# A nanobody against a Cro/C1-type helix-turn-helix domain

The target is a Cro/C1-type helix-turn-helix domain protein from unclassified Caudoviricetes.

Target sequence: MKSNKMNIPVSINVCCAKHGKSKKEFAEFLGIKSQTLSNWLGGRTKPNIFQLEMMAAFFEMTIDEFIKIGA

Starting nanobody, numbered sequentially along the chain: QVQLQESGGGSVQAGGSLKLSCAASGRTISDFILGWFRQAPGQDREFVATIRPNGKTYYADSVKGRFTISRDNAKNTGYLQMNSLKPEDTAVYYCAAQERENEDYGYFESYWGQGTQVTVSS

Every structure and binding effect described here is predicted by computation rather than measured.

## CDR3, CDR2 and the surface around target Phe50

The first trial changes alanine 97 to isoleucine and glycine 106 to serine, both in the binder's CDR3; predicted binding is roughly preserved. Residue 97 only grazes target Phe50 in either form, while residue 106 exchanges a faint contact with target Thr36 for one with Thr45. Neither added side chain appears to find useful work, and the starting design remains the baseline.

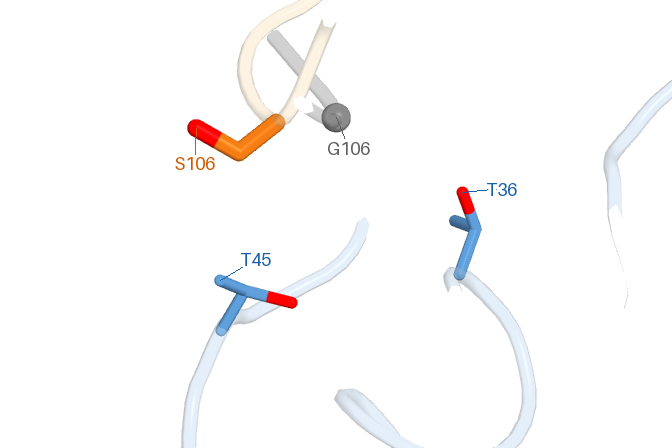
Glycine 106 to serine near target Thr36 and Thr45, with the old side chain gray, the new one orange and target residues blue. Dashes in these pictures mark polar contacts in a single prediction; the text follows the consensus of the predictions, so the two can differ.

Trial 2 changes arginine 52 to tryptophan and tyrosine 58 to asparagine in CDR2, and predicted affinity declines from the baseline. Arg52 hydrogen-bonds to the backbone of target Phe29, whereas tryptophan merely brushes Phe29 and Gly31. Asn58 still rests against Phe29, though with less surface to offer than tyrosine. Elsewhere, binder Ser110 loses touch with target Phe50, and binder Trp112 with target Glu53. Either change could be responsible, and neither is kept.

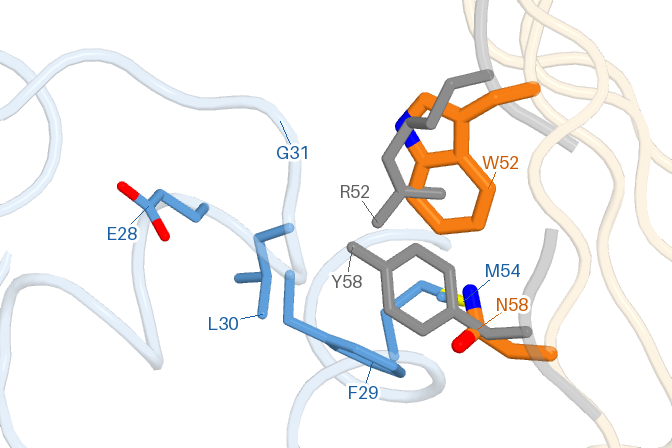
Arginine 52 to tryptophan and tyrosine 58 to asparagine, with target Glu28 through Gly31 and Met54.

After glutamine 98 to aspartate and serine 110 to aspartate in CDR3, the changes of trial 3, modelled binding is better than the baseline's. Asp98 keeps the glutamine's hydrogen bond to target Asn48 and its packing on Phe50 and Gln51, but loses the bond to Gln51. Where Ser110 simply lies against target Phe50, Asp110 also contacts Asn48 and hydrogen-bonds to the backbone of Ile49 and Phe50.

Those two target residues begin a helix, where exposed backbone NH groups are natural partners for a carboxylate. This is a plausible source of the gain, although the trial does not isolate it. Binder Arg52 also gains a bond to the backbone of target Glu28, while binder Glu101 lets go of target Lys33. Both aspartates enter the baseline.

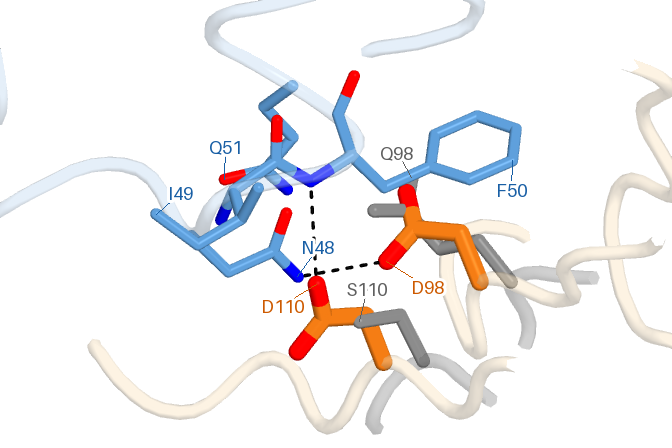
Glutamine 98 to aspartate and serine 110 to aspartate, with target Asn48, Ile49, Phe50 and Gln51.

Upon changing threonine 50 to arginine in CDR2 and tyrosine 105 to phenylalanine in CDR3, in trial 4, the complex is predicted to form far less readily. The variant has no reliable placement on the target, so its contacts cannot be read. In the baseline, Thr50 sits against target Met54 and Tyr105 has no consistent partner. A long, charged arginine at a close nonpolar contact is the likelier problem, and both changes are discarded.

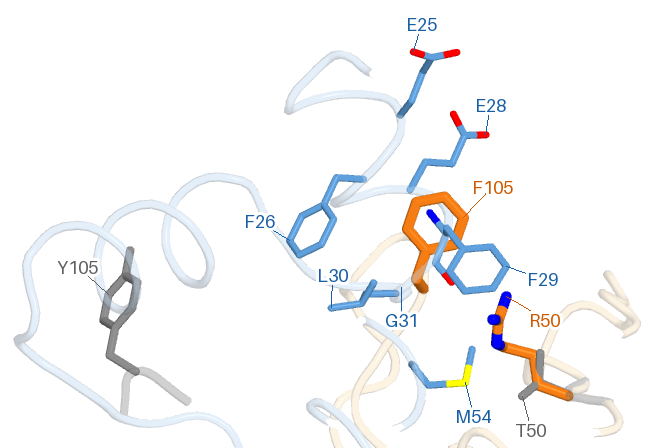
Threonine 50 to arginine and tyrosine 105 to phenylalanine, laid onto the earlier design's pose, with target residues including Phe29 and Met54.

## Polar contacts at target Gln51 and Phe29

Trial 5 changes aspartate 98 to leucine and phenylalanine 108 to aspartate in CDR3; predicted binding is enhanced. Leu98 gives up the hydrogen bond to target Asn48 but still packs on Phe50 and Gln51, replacing a charge beside an aromatic ring with a nonpolar group. Asp108 drops the phenylalanine's contact with target Thr36, retains its backbone bond to Asn48 and adds a hydrogen bond to Gln51. Each side chain seems better matched to its neighbors, even though binder Glu103 loses contact with target Lys33. The pair is carried forward.

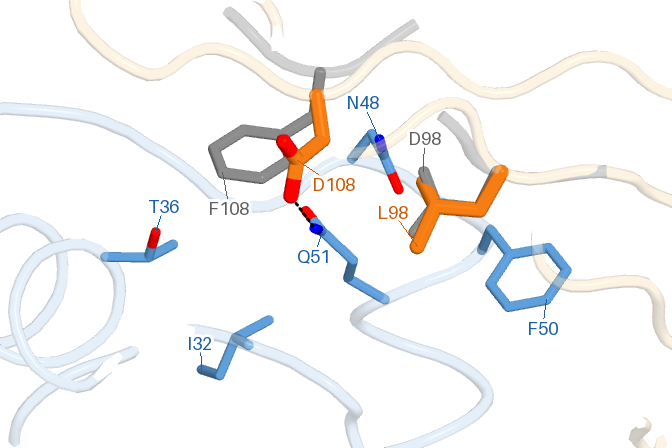
Aspartate 98 to leucine and phenylalanine 108 to aspartate, with target Thr36, Asn48, Phe50 and Gln51.

Trial 6 makes a single change, aspartate 108 to leucine, and computed affinity falls below the baseline. The backbone bond to target Asn48 survives, but leucine cannot hydrogen-bond to Gln51. Binder Arg100 also loses its bond to the backbone of target Gly31, and new contacts from binder Glu101 to target Lys33 and Thr36 evidently do not compensate. The result suggests that position 108 needs a polar partner for Gln51, and Asp108 stays.

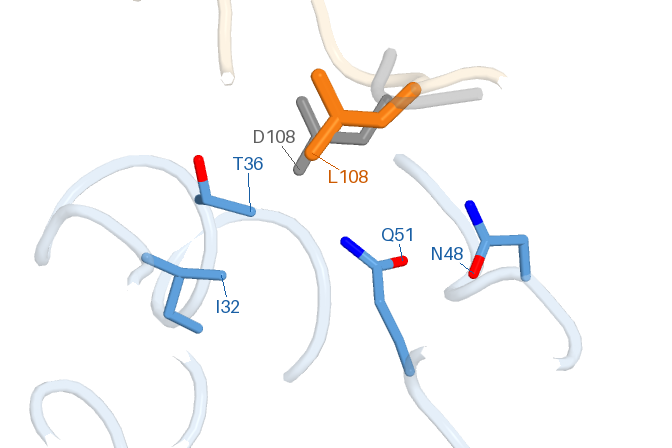
Aspartate 108 to leucine, with target Ile32, Thr36, Asn48 and Gln51.

In trial 7, binding after arginine 52 to glutamine in CDR2 is predicted to exceed that of the baseline. Both side chains hydrogen-bond to the backbone of target Glu28 and Phe29, and glutamine actually forfeits the packing on Gly31. The contacts alone therefore do not explain the gain. A shorter, neutral amide may make the same bonds at a lower cost in lost flexibility and displaced water. Gln52 joins the baseline.

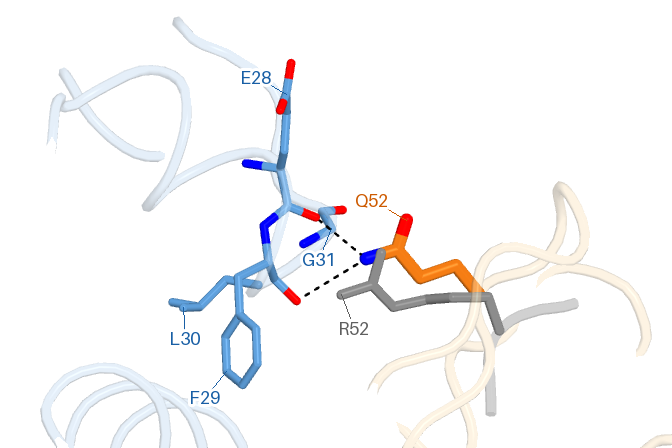
Arginine 52 to glutamine, with target Glu28, Phe29, Leu30 and Gly31.

With aspartate 108 to leucine and aspartate 110 to glutamate, in trial 8, the modelled complex forms much less readily. Leu108 again lacks the bond to target Gln51, while Glu110 still reaches the backbone of Ile49 and Phe50. Binder Arg100 releases target Gly31 and binder Trp112 leaves target Ile49, although binder Glu103 gains a salt bridge to target Lys33. Since leucine is already unfavorable alone, the glutamate's share of the loss is uncertain. Both aspartates remain.

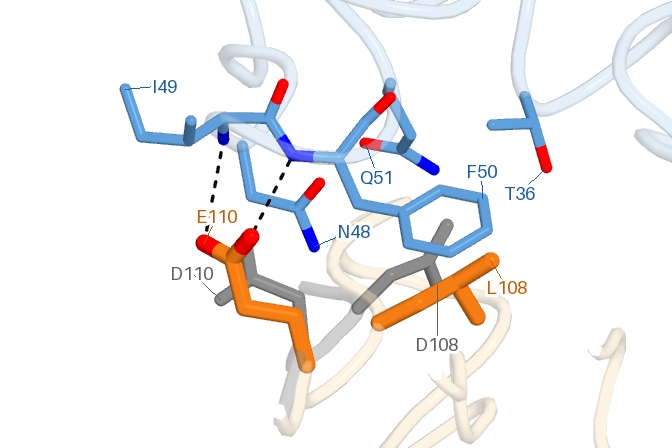
Aspartate 108 to leucine and aspartate 110 to glutamate, with target Thr36 and Asn48 through Gln51.

## The middle of CDR3 and the neighboring loops

Trial 9 changes glutamate 101 to serine in CDR3; predicted binding is strengthened. Glu101 has no stable partner in this baseline, whereas Ser101 hydrogen-bonds through its backbone to target Lys33. Further along the loop, the backbone of Asp104 bonds to target Asn39, Tyr105 settles on target Arg44, and Tyr107 on target Thr45. Because the new contacts come from the backbone and from other residues, the small side chain probably helps by letting the loop lie differently. Ser101 is adopted.

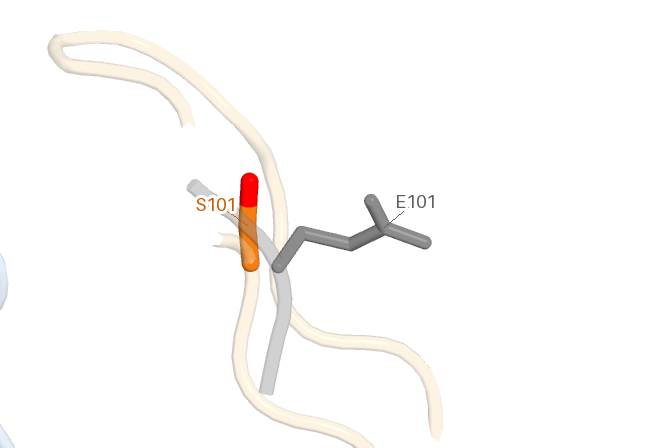
Glutamate 101 to serine, with no target residue close enough to be drawn.

For trial 10, isoleucine 33 to leucine in CDR1 and tyrosine 107 to lysine in CDR3, predicted affinity drops steeply from the baseline. Binder Leu33 keeps the isoleucine's contact with target Phe50 but not with Gly31. Tyr107 lies across target Thr45 and Lys46, whereas Lys107 finds no lasting contact, perhaps because it lacks the flat ring and brings a positive charge toward Lys46. Binder Phe37, Ser101 and Trp112 also lose contacts. The blame cannot be divided, and both changes are dropped.

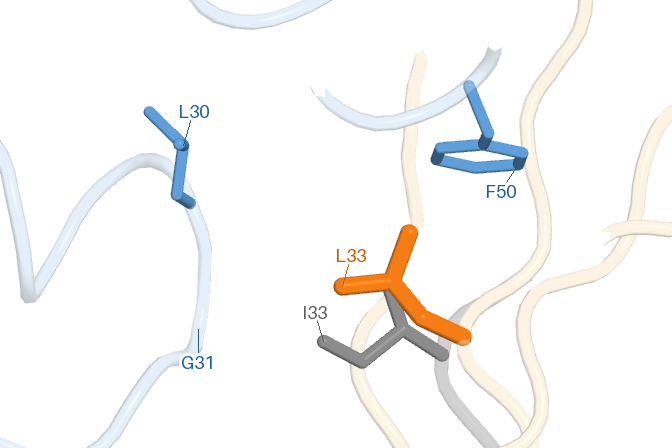
Isoleucine 33 to leucine, with target Leu30, Gly31 and Phe50.

After leucine 34 to isoleucine in CDR1, in trial 11, expected binding is about level with the baseline. Leu34 scarcely reaches target Phe50, and Ile34 makes no consistent contact. A conservative exchange at so marginal a position appears to matter little, and leucine is retained.

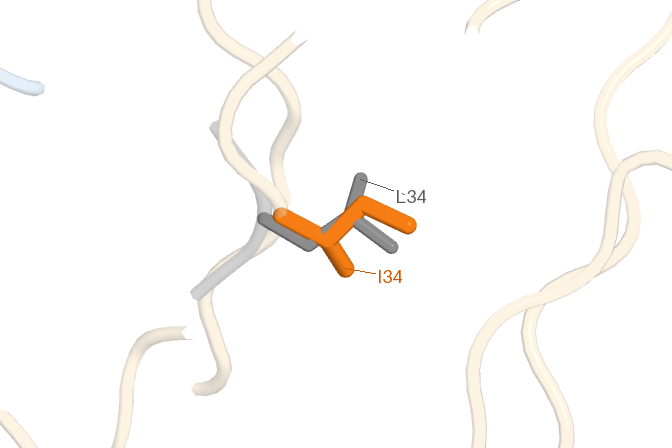
Leucine 34 to isoleucine, with no target residue near enough to be shown.

When trial 12 changes glycine 35 to phenylalanine in CDR1 and tyrosine 58 to proline in CDR2, the complex is predicted to form far less readily. No dependable binding arrangement emerges. Gly35 lies just within reach of target Phe50 and may leave no room for a ring. Proline removes the tyrosine that packs on target Phe29 and could also distort the binder's backbone. Either would be a sufficient explanation, and the baseline stands.

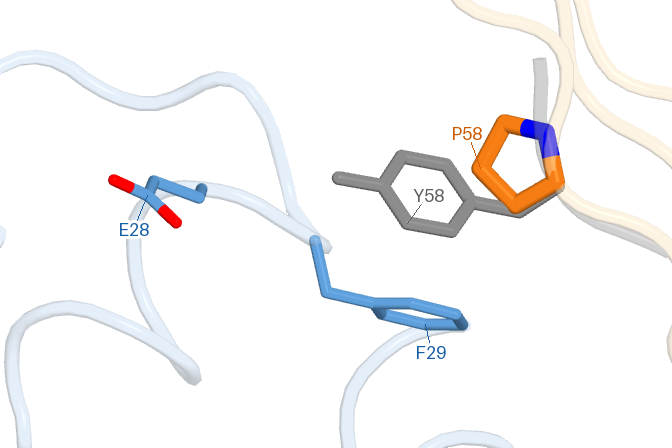
Tyrosine 58 to proline, laid onto the earlier design's pose, with target Glu28 and Phe29.

Trial 13 changes leucine 98 to threonine and serine 101 to aspartate; computed binding is essentially maintained. Thr98 stays on target Phe50 and trades packing on Gln51 for a hydrogen bond to Asn48. Asp101 packs on target Ile32 and Lys33 and bonds to Thr36 and the Lys33 backbone. However, binder Asp104, Tyr105 and Tyr107 lose the contacts that arrived with serine. Gains and losses seem to cancel, so Leu98 and Ser101 stay.

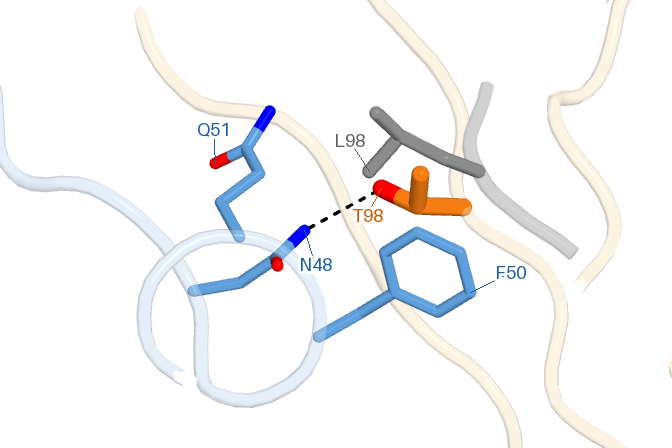
Leucine 98 to threonine, with target Asn48, Phe50 and Gln51.

## The flanks of CDR3 and the interface rim

Trial 14 pairs alanine 96 to valine with aspartate 110 to glutamate in CDR3, and predicted affinity declines sharply. The binder shifts on the target. Val96 hardly meets target Phe50, against which alanine packs, and Glu110 touches Phe50 but loses the backbone hydrogen bonds and the Asn48 contact. Binder Ile33, Phe47 and Leu98 slip from target Phe50, Met54 and Gln51, respectively, while binder Arg100 gains packing on target Gly31. Extra bulk around Phe50 may displace the binder, although neither change is isolated. Neither is kept.

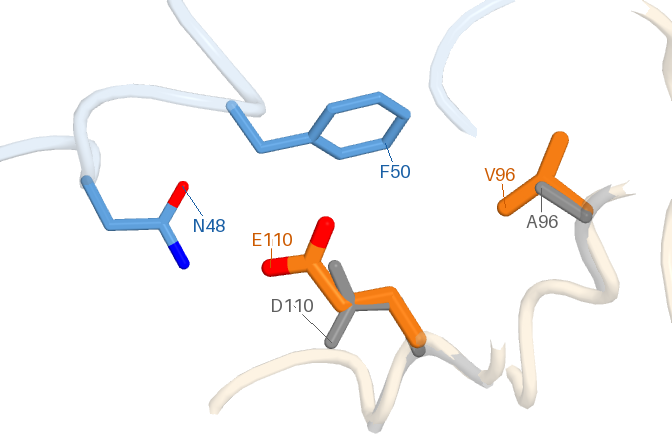
Alanine 96 to valine and aspartate 110 to glutamate, with the old binder laid onto the new pose beside target Asn48 and Phe50.

Trial 15 returns to aspartate 108 to leucine, now with Gln52 and Ser101 present, and modelled binding is far worse than the baseline's. Once more the backbone bond to target Asn48 persists and the bond to Gln51 disappears. Binder Phe37, Ser101 and Tyr105 also lose their contacts with target Met54, Lys33 and Arg44, respectively. The penalty is larger than in trial 6, suggesting that Asp108 helps hold the rearranged loop in place. It remains in the baseline.

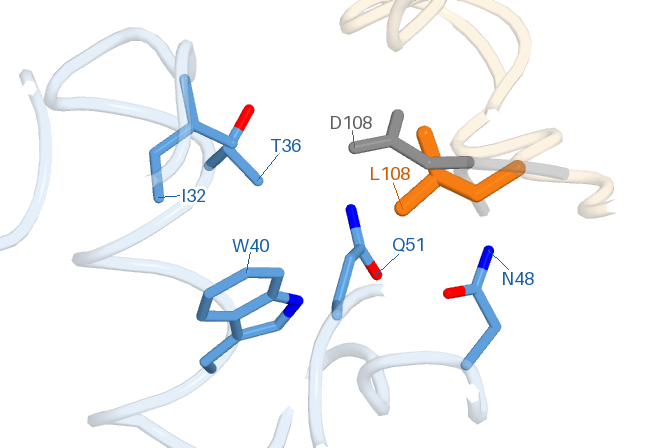
Aspartate 108 to leucine, with target Ile32, Thr36, Trp40, Asn48 and Gln51.

Upon changing tyrosine 105 to leucine in CDR3, in trial 16, the complex is expected to form less readily. Tyrosine spans target Asn39 and Arg44, but leucine reaches only Arg44, and binder Tyr107 loses contact with target Lys46. A broad aromatic ring probably suits these flat polar groups better than a branched aliphatic chain. Tyr105, idle in an earlier baseline, now appears to contribute and is retained.

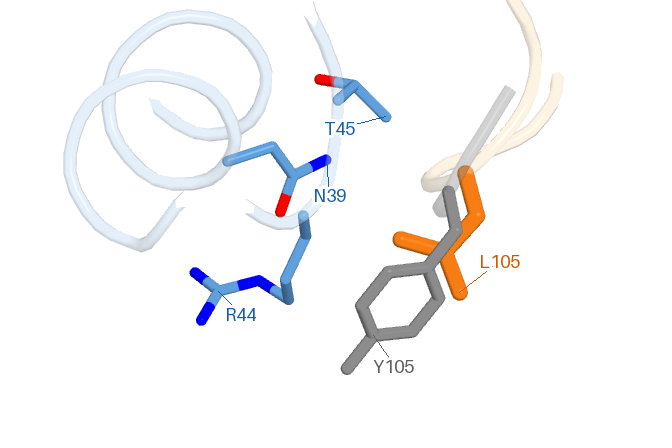
Tyrosine 105 to leucine, with target Asn39, Arg44 and Thr45.

Trial 17 changes glutamine 52 to serine in CDR2 and glycine 106 to tyrosine in CDR3; predicted binding is greatly diminished. The variant cannot be placed with confidence. Serine may be too short to reproduce the glutamine's bonds to the backbone of target Glu28 and Phe29. Tyrosine may crowd the loop where Gly106 skims target Thr45, even though a small serine is tolerated there in trial 1. Both changes are set aside.

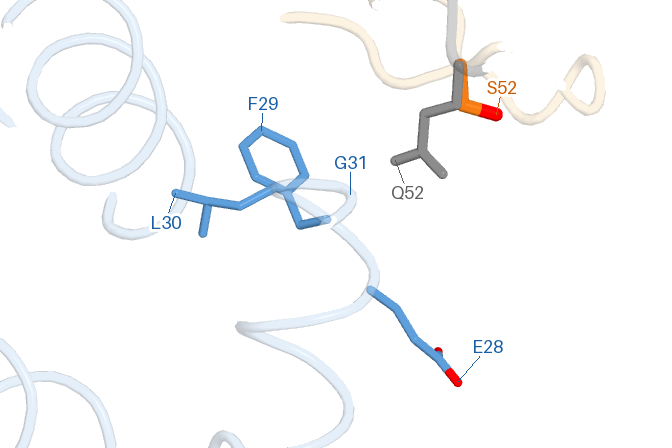
Glutamine 52 to serine, with target Glu28 through Gly31.

With arginine 100 to alanine and aspartate 110 to lysine in CDR3, in trial 18, computed affinity falls far below the baseline. No trustworthy pose is found. Alanine removes the side chain that bonds to the backbone of target Gly31, and lysine offers a positive hydrogen-bond donor where the Ile49 and Phe50 backbone presumably needs an acceptor. Either could be costly, and the baseline is unchanged.

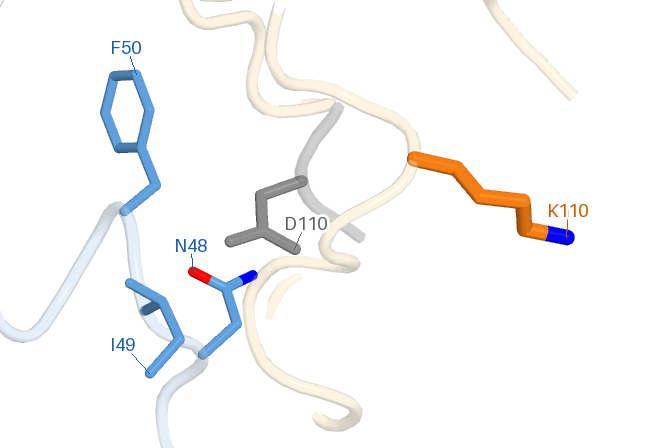
Aspartate 110 to lysine, laid onto the earlier design's pose, with target Asn48, Ile49 and Phe50.

## The interface as a whole

The best design is the one reached in trial 9, which differs from the start at Gln52, Leu98, Ser101, Asp108 and Asp110. Its interface is confidently modelled, and its predicted binding is far better than that of the starting nanobody.

Final sequence: QVQLQESGGGSVQAGGSLKLSCAASGRTISDFILGWFRQAPGQDREFVATIQPNGKTYYADSVKGRFTISRDNAKNTGYLQMNSLKPEDTAVYYCAALERSNEDYGYDEDYWGQGTQVTVSS

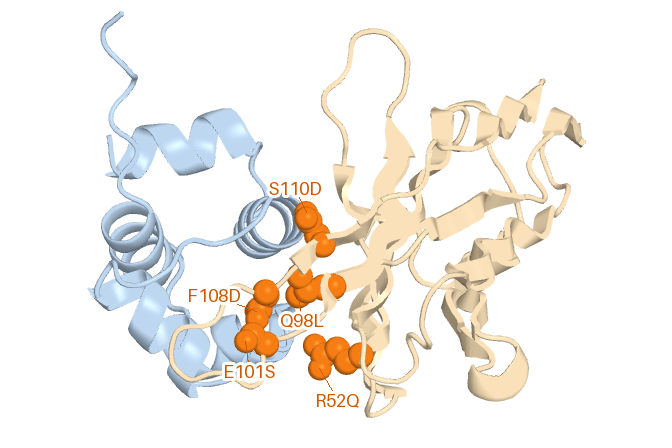
The whole final complex, with the target pale blue, the binder pale orange and side chains that differ from the start as orange spheres.

The predictions favor a snug, largely nonpolar enclosure for target Phe50, supplied by binder Ile33, Phe37, Ala96, Leu98 and Trp112. Binder Phe47, Thr50 and Tyr58 extend this surface over target Phe29, Met54 and Ala57, and framework Arg45 forms a salt bridge with target Glu53.

Around that core, they favor polar groups of the right reach: aspartate at 110 for the start of the target's Ile49 helix, aspartate at 108 for target Gln51, and glutamine at 52 for the backbone of target Glu28 and Phe29. Serine at 101 accompanies a loop that lays Tyr105 and Tyr107 against target Asn39, Arg44, Thr45 and Lys46.

The clearest changes to avoid are leucine at 108 or 105, each predicted to weaken binding on its own. Evidence from paired changes also cautions against added bulk at binder positions 35, 50 and 96, a large aromatic at 106, a longer or positive residue at 110, and the loss of Tyr58, Arg100 or Tyr107.